# Side-chain changes in a minibinder against a Paracoccaceae cupin domain-containing protein

Target, the cupin domain-containing protein: MRTRSAPPRRTLSRFDTSTFTPLLAFGDSEGTMLWHNISFDAESGTGSYMLVMAPGASSAPHRHRGAEEFYVLEGELIDFDGQIYRAGDFVRLAPGTAHSSLSPEGCKLLVTHWGRTERVGIGELEPLS

Starting binder, 82 residues: DLYQAIRRRLQKEGEAAIKQDEDGEERFEKYLDRVMKRLGKRVESEDRSKQLKRMEALVMHYMRLVKKELRGEFDDDDFAFV

Predicted starting complex, target first:
């Protein structure tokens, strides 16, 4: 059944954290994330959003079925294998990547997904390089 | 030597935190060695201090994840992106 109008041809998002909301829909039980959805669709696991990780925020171990890419606008993010991503870095994680990340001092990201994620055990995490 | 003192402390804390995991001590030691090697590469003195803080934060995070997994405390509400 179709009851919705066609999507707009243009949407514009600015990284204005005063308009971001808590990322509760995707398991941030500790309240450490703010986000602004651009085009992310939870059913397909595809699309983009803007993300703020508070100091100390982290992700549970997970695997990306499709690629994940993100640009670090501010701060830094540390992958479980010790790789540091800093402001100005653009990161692509290939499909099948299993990892966990931590932002001790906080960061701001633009994130795009090309597939769903799945939870994994810590024993499934391996160095990405 | 501050680097070695921090490594010894983290090793001791990690061994205590994951003692109930049958292979956990070996996995932790390998993980600790890998993280310390990657983050401990030669840097300027200010960068060295930052690297030591990063090493500590990351290893503490690993210990927390192991504890949650051993206790069965992960759920659908945990953040699983990025």

In the starting model, the binder's second and third helices lay against a surface that included target Ile78, Phe80, Ile84, Leu102 and Ile122. Its C-terminal tail reached in among target Phe26, Phe40, His62 and His113.

Every gain, loss and neutral result here is a computed estimate, as is every structure; none was measured. Each mutant was made from, and compared with, the best design so far, called the parent.

## Histidine 61 to asparagine

This change was predicted to stabilize the complex, and the mutant became the parent. On binder helix 3, His61 had hydrogen-bonded to target Ser100 and rested against Leu102. Asn61 kept the leucine contact but bonded to target Ser58 instead, so a smaller polar side chain may fit better among these serines. Salt bridges also appeared from binder Arg38 and Lys68 to target Asp81 and Glu30, respectively.

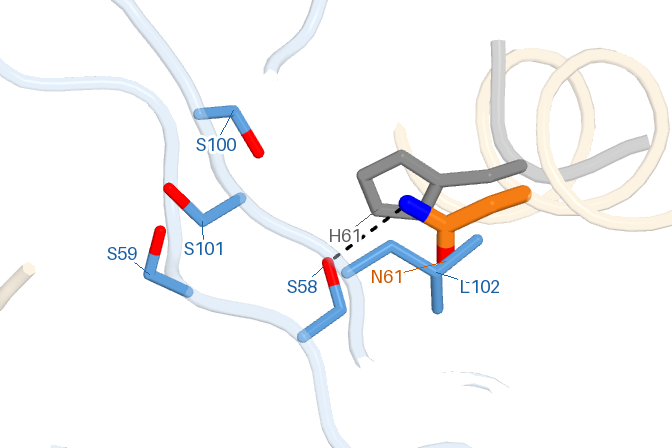
Binder histidine 61 (gray) to asparagine (orange), with target Ser58, Ser100 and Leu102 in blue. The close-ups each come from a single predicted structure, whose polar contacts are dashed; the text goes by what most predictions agree on, which may be fewer bonds.

## Glutamate 13 to isoleucine, arginine 42 to leucine and leucine 65 to methionine

Together these were predicted to be strongly deleterious. Binder positions 13 and 42 had no steady target contact before or after. Met65 kept the leucine's contacts with target Pro61 and Ile122 and added Ser100. Elsewhere, binder Tyr3 replaced Tyr31 against target Phe80, and binder Arg34 left target Pro127. No single change can be blamed.

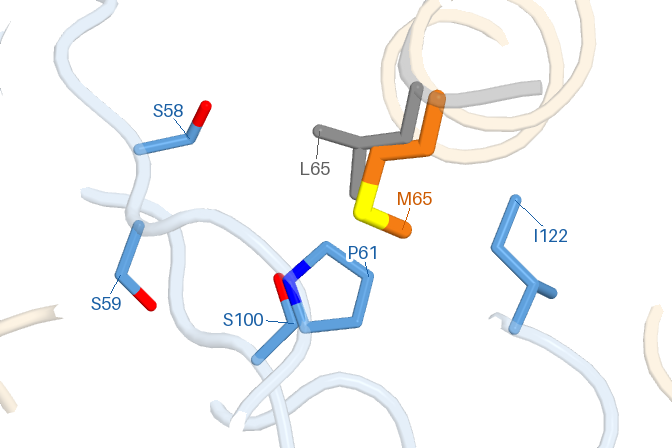
Leucine 65 to methionine, with target Pro61, Ser100 and Ile122.

## Glutamine 51 to threonine

The predicted effect was neutral, so the parent stayed. Binder Gln51, on helix 3, had only grazed target Ile84, and threonine made no lasting contact, so there was probably little to lose.

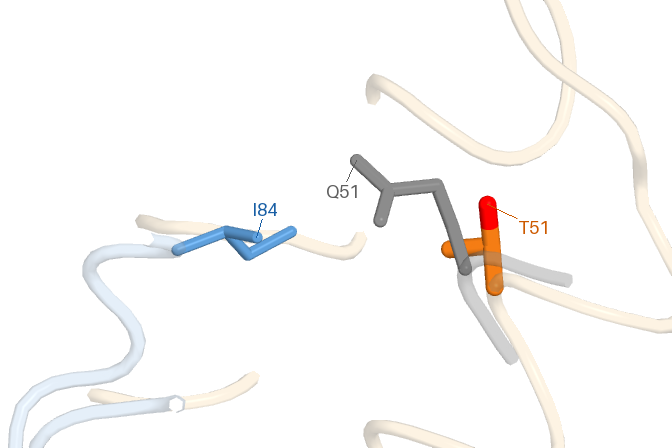
Glutamine 51 to threonine, with target Ile84.

## Tyrosine 62 to phenylalanine

Removing this hydroxyl was predicted to destabilize the complex. On binder helix 3, Tyr62 had touched target Phe80 and Ile122, whereas phenylalanine kept only Ile122. Binder Leu58 picked up a contact with target Phe80, so the contacts offer no clear explanation.

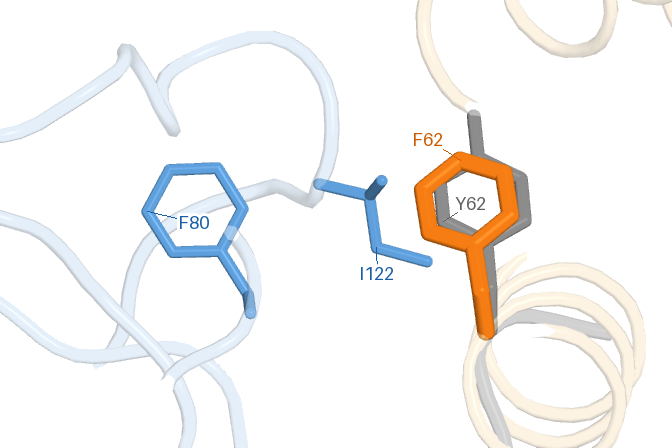
Tyrosine 62 to phenylalanine, with target Phe80 and Ile122.

## Arginine 38 to serine, lysine 50 to tyrosine and arginine 54 to phenylalanine

This mutant was predicted to be deleterious. Binder Ser38 lost the arginine's whole network, including a salt bridge to target Asp81 and a hydrogen bond to Gln83. Binder Phe54 still lay against target Ile78 but could not form a salt bridge with Glu76, while position 50 stayed peripheral. Lost charge pairing is a plausible cause, though the changes were not separated.

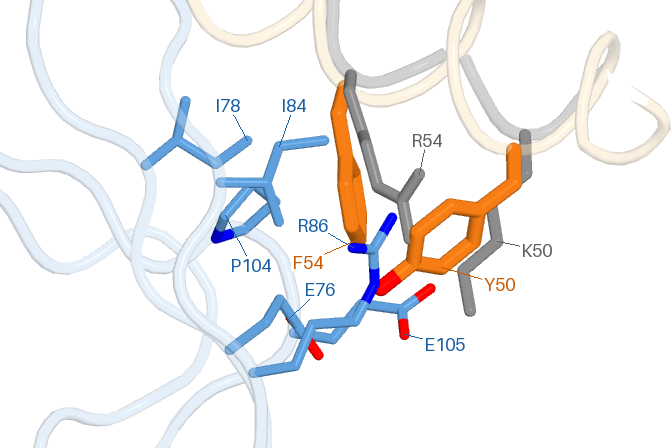
Arginine 54 to phenylalanine and lysine 50 to tyrosine, with target Glu76, Ile78 and Ile84.

## Asparagine 61 to arginine

Arginine was predicted to destabilize the complex severely. It hydrogen-bonded to target Ser100 in place of Ser58, while binder Tyr62, Lys68 and Phe74 each lost a target contact. The long side chain may have crowded this spot and disturbed its neighbors.

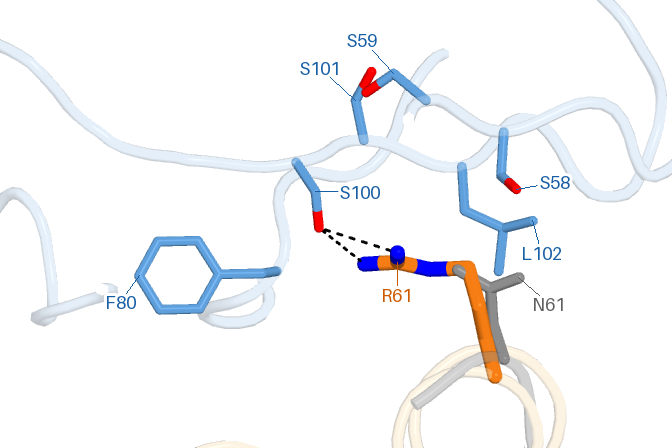
Asparagine 61 to arginine, with target Ser58, Ser100 and Leu102.

## Arginine 64 to leucine

This change was predicted to be neutral. Binder Arg64 had formed a salt bridge from helix 3 to target Glu30, and leucine found no steady partner. The bridge seemed dispensable, perhaps because binder Lys68 paired with the same glutamate.

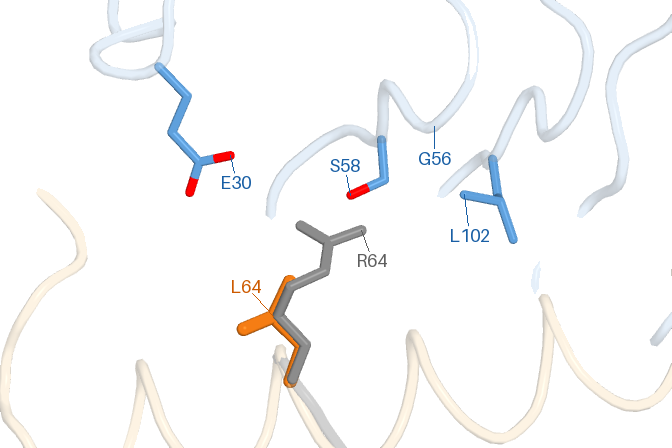
Arginine 64 to leucine, with target Glu30 and Ser58.

## Leucine 39 to tyrosine, alanine 57 to arginine and arginine 64 to methionine

The combination was predicted to leave stability about unchanged and was not kept. Binder Tyr39 added a hydrogen bond to the backbone of target Gly82, and binder Arg57 bonded to the backbone of target Pro104 and paired with Glu105. However, binder positions 64 and 38 lost their salt bridges, so gains and losses may have cancelled.

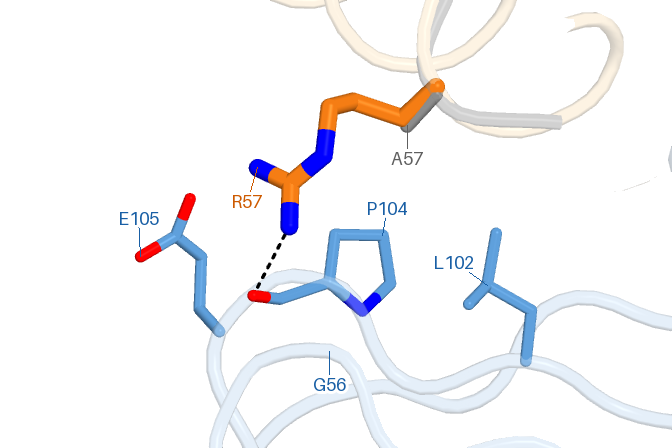
Alanine 57 to arginine, with target Pro104 and Glu105.

## Asparagine 61 to tyrosine

A strongly deleterious effect was predicted. The ring lay against target Ser58, Ser100 and Leu102, with hydrogen bonds to Ser100 and the Ser59 backbone, while binder Arg64 and Asp78 lost contacts. As with arginine, the extra bulk probably cost more than the new local contacts returned.

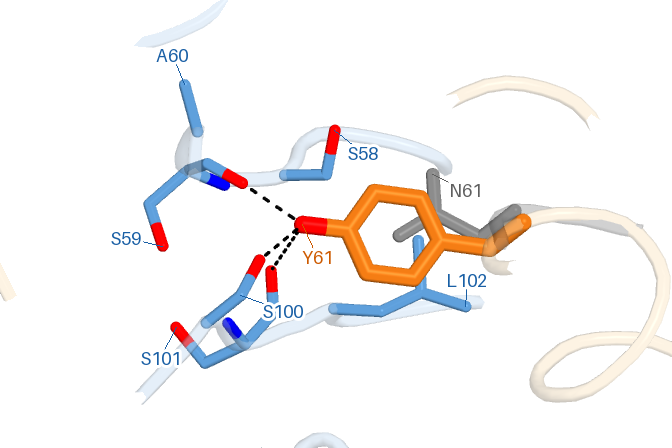
Asparagine 61 to tyrosine, with target Ser58, Ser59, Ser100 and Leu102.

## Lysine 50 to glutamate, leucine 58 to phenylalanine and alanine 80 to valine

These changes were predicted to destabilize the complex. Binder Glu50 put a negative charge near target Glu105. Binder Phe58 kept target Ile78 but traded Leu102 for Phe80, and Val80 in the tail added target Ala60. Charge repulsion could have contributed, but either larger side chain might also have fitted poorly.

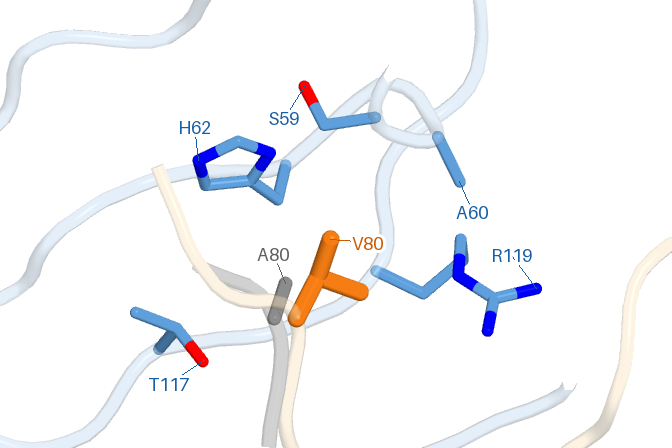
Alanine 80 to valine, with target Ala60, His62 and Thr117.

## Tyrosine 62 to aspartate

Aspartate was predicted to be neutral. It lost target Phe80 and only brushed Ile122. Binder Tyr31 and Arg34 also lost their contacts, while binder Arg7 reached target Asp81 and Gly82. That rearrangement may have compensated, but the contacts do not settle why aspartate was tolerated when phenylalanine was not.

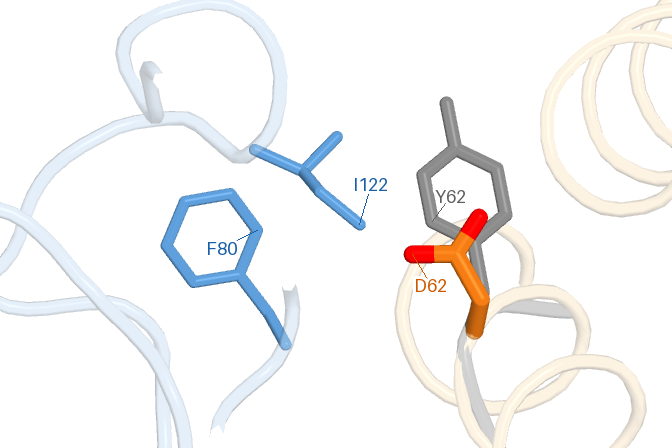
Tyrosine 62 to aspartate, with target Phe80 and Ile122.

## Arginine 27 to lysine, asparagine 61 to phenylalanine and aspartate 76 to glutamate

This mutant was predicted to destabilize the complex greatly. Binder positions 27 and 76 had marginal contacts at most. Phe61 pressed against target Ser58, Ser100, Ser101 and Leu102 without the asparagine's hydrogen bond. It is the likeliest cause, given the other large residues tried there, although it was not tested alone.

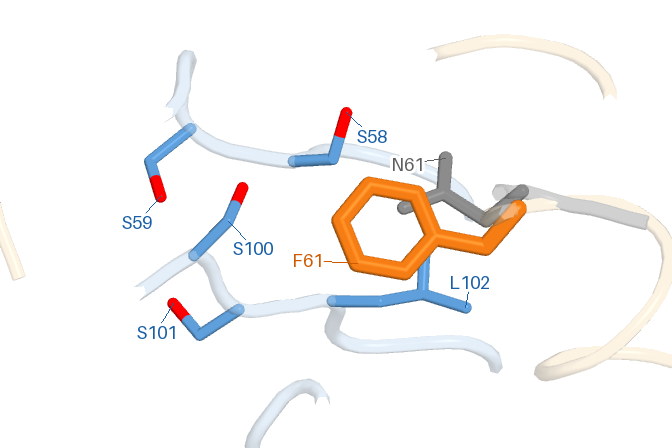
Asparagine 61 to phenylalanine, with target Ser58, Ser100, Ser101 and Leu102.

## Arginine 38 to tyrosine

Tyrosine at this helix 2 position was predicted to be deleterious. It still touched target Gly82 and hydrogen-bonded to Gln83, but lost both the salt bridge and the backbone hydrogen bond to target Asp81. Serine had lost these too, suggesting that the arginine's hold on Asp81 mattered.

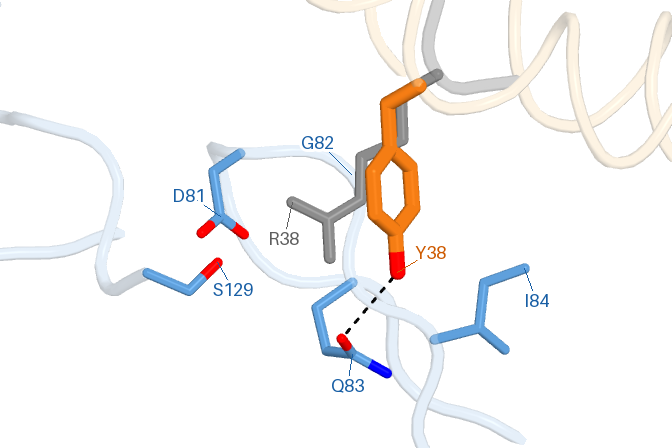
Arginine 38 to tyrosine, with target Asp81, Gly82 and Gln83.

## Lysine 68 to leucine

No real change in stability was predicted. Leucine gave up the salt bridge from binder helix 3 to target Glu30 and made no replacement contact. This mirrored binder position 64: either bridge could apparently go while the other remained.

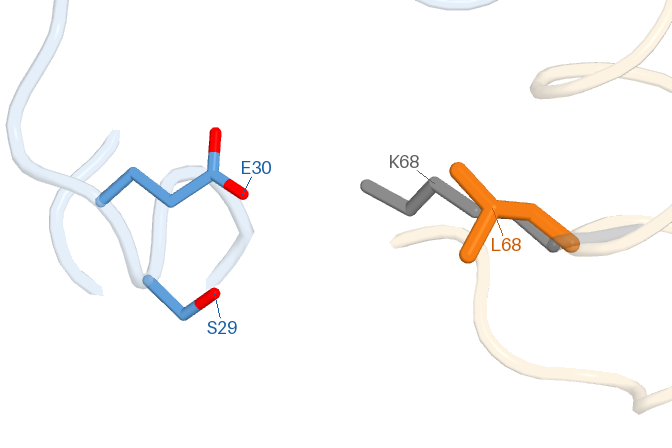
Lysine 68 to leucine, with target Ser29 and Glu30.

## Arginine 54 to tyrosine

This helix 3 change was predicted to be neutral. Tyrosine replaced the salt bridge to target Glu76 with a hydrogen bond, kept Ile78 and Ile84, and removed a positive charge near target Arg86. Binder Lys50 took over the pairing with Glu76, which may have evened the balance.

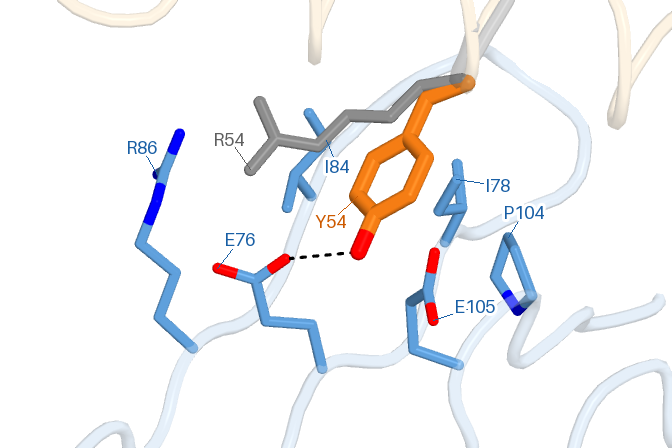
Arginine 54 to tyrosine, with target Glu76, Ile78, Ile84 and Arg86.

## Serine 45 to asparagine, phenylalanine 79 to tyrosine and alanine 80 to phenylalanine

The set was predicted to be beneficial, and all three changes joined Asn61 in the new parent. Binder position 45, in a loop, stayed out of steady contact. In the tail, Phe79 had touched target Phe26, Trp35 and Phe40; Tyr79 kept Phe26 and hydrogen-bonded to target Arg116 and the Ala42 backbone.

Binder Phe80 retained the alanine's contact with target His62 and its backbone hydrogen bond to Thr117, and also reached target Ala60, Glu118 and Arg119. Added polar bonds and fuller packing could both have helped, but the credit cannot be divided.

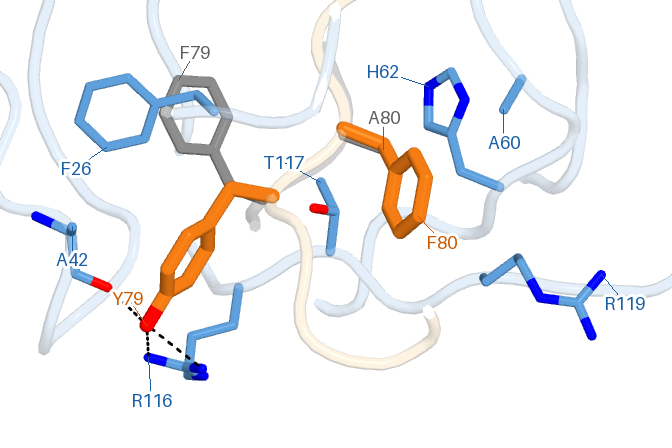
Phenylalanine 79 to tyrosine and alanine 80 to phenylalanine, with target Phe26, Ala42, His62, Arg116 and Arg119.

## Phenylalanine 81 to glycine

Removing the ring was predicted to be neutral, and the parent was retained. Binder Phe81 had nestled among target Leu23, Phe26, Trp35, Phe40, Tyr49 and His113, whereas glycine made only a backbone hydrogen bond to His113. Binder Tyr79 and Phe80 shifted their contacts, but that hardly explains why losing so much packing cost so little.

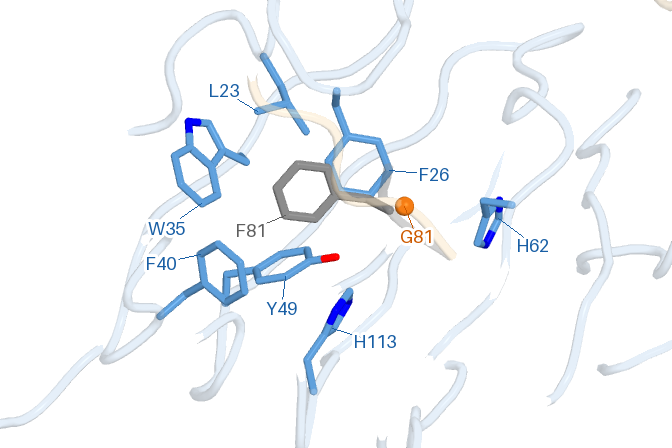
Phenylalanine 81 to glycine, with target Phe26, Trp35, Phe40 and His113.

## Glutamine 4 to lysine

Lysine was predicted neither to stabilize nor to destabilize the complex. This position on binder helix 1 had no steady target contact with either side chain, which fits that result.

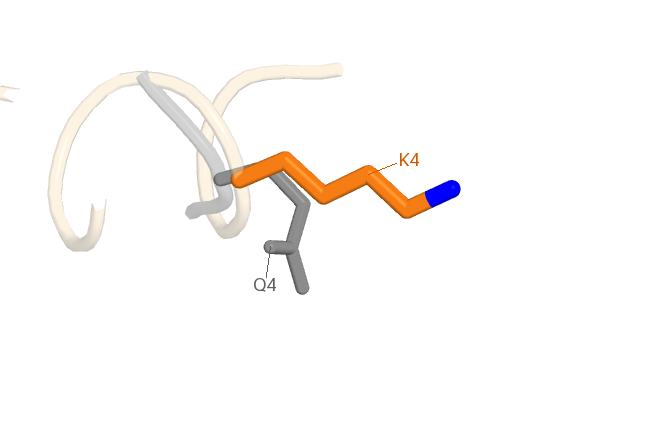
Glutamine 4 to lysine, with no target residue near enough to draw.

## Tyrosine 79 to isoleucine

The prediction was neutral, so tyrosine stayed. Isoleucine lost the hydrogen bonds to target Ala42 and Arg116 but lay against Phe26, Phe40 and Ala42. Nonpolar packing appeared to serve about as well here.

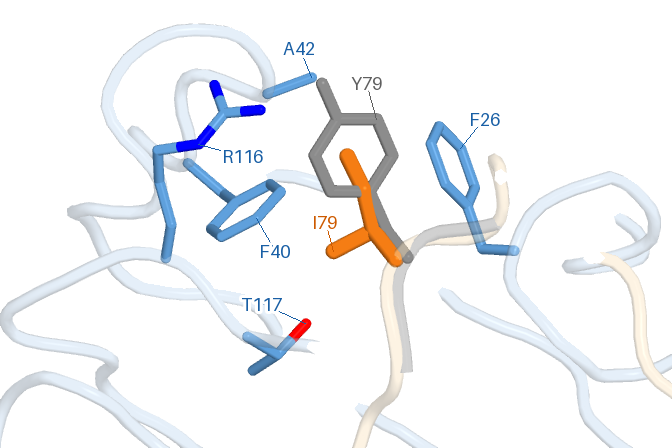
Tyrosine 79 to isoleucine, with target Phe26, Phe40, Ala42 and Arg116.

## The final design and what the predictions favor

Best design: DLYQAIRRRLQKEGEAAIKQDEDGEERFEKYLDRVMKRLGKRVENEDRSKQLKRMEALVMNYMRLVKKELRGEFDDDDYFFV

It carried histidine 61 to asparagine, serine 45 to asparagine, phenylalanine 79 to tyrosine and alanine 80 to phenylalanine. Together these were predicted to stabilize the complex greatly relative to the start, with a confidently modelled interface.

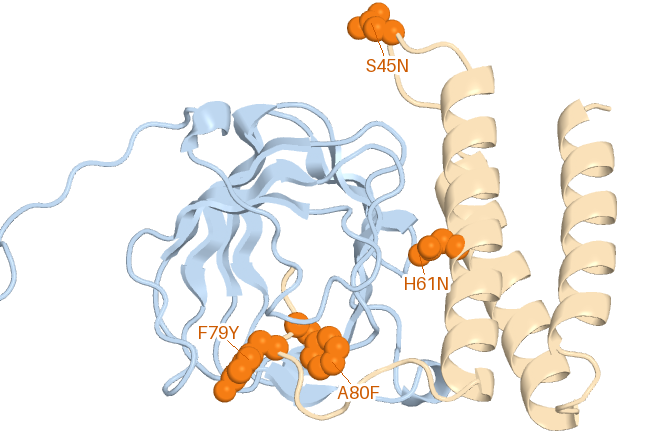
The final complex, with the target pale blue, the binder pale orange and the changed side chains as orange spheres.

The predictions favor a compact polar residue at binder position 61, beside target Ser58 and Ser100, and arginine at 38, facing target Asp81. Around these, the best model placed nonpolar binder Leu58 on target Ile78 and Leu102, and binder Leu65 and Val66 on target Ile122. In the tail, the predictions favor phenylalanine at 80 alongside tyrosine or isoleucine at 79. The backbone of binder Val82 bonded to target Ser59, Glu68 and Ser101, though that residue was never varied.

Binder Arg54 could become tyrosine, and Arg64, Lys68 and even Phe81 were individually replaceable, so a modelled contact was not always a needed one. The predictions argue against tyrosine at 38, phenylalanine at 62 and, most strongly, a long or bulky side chain at 61.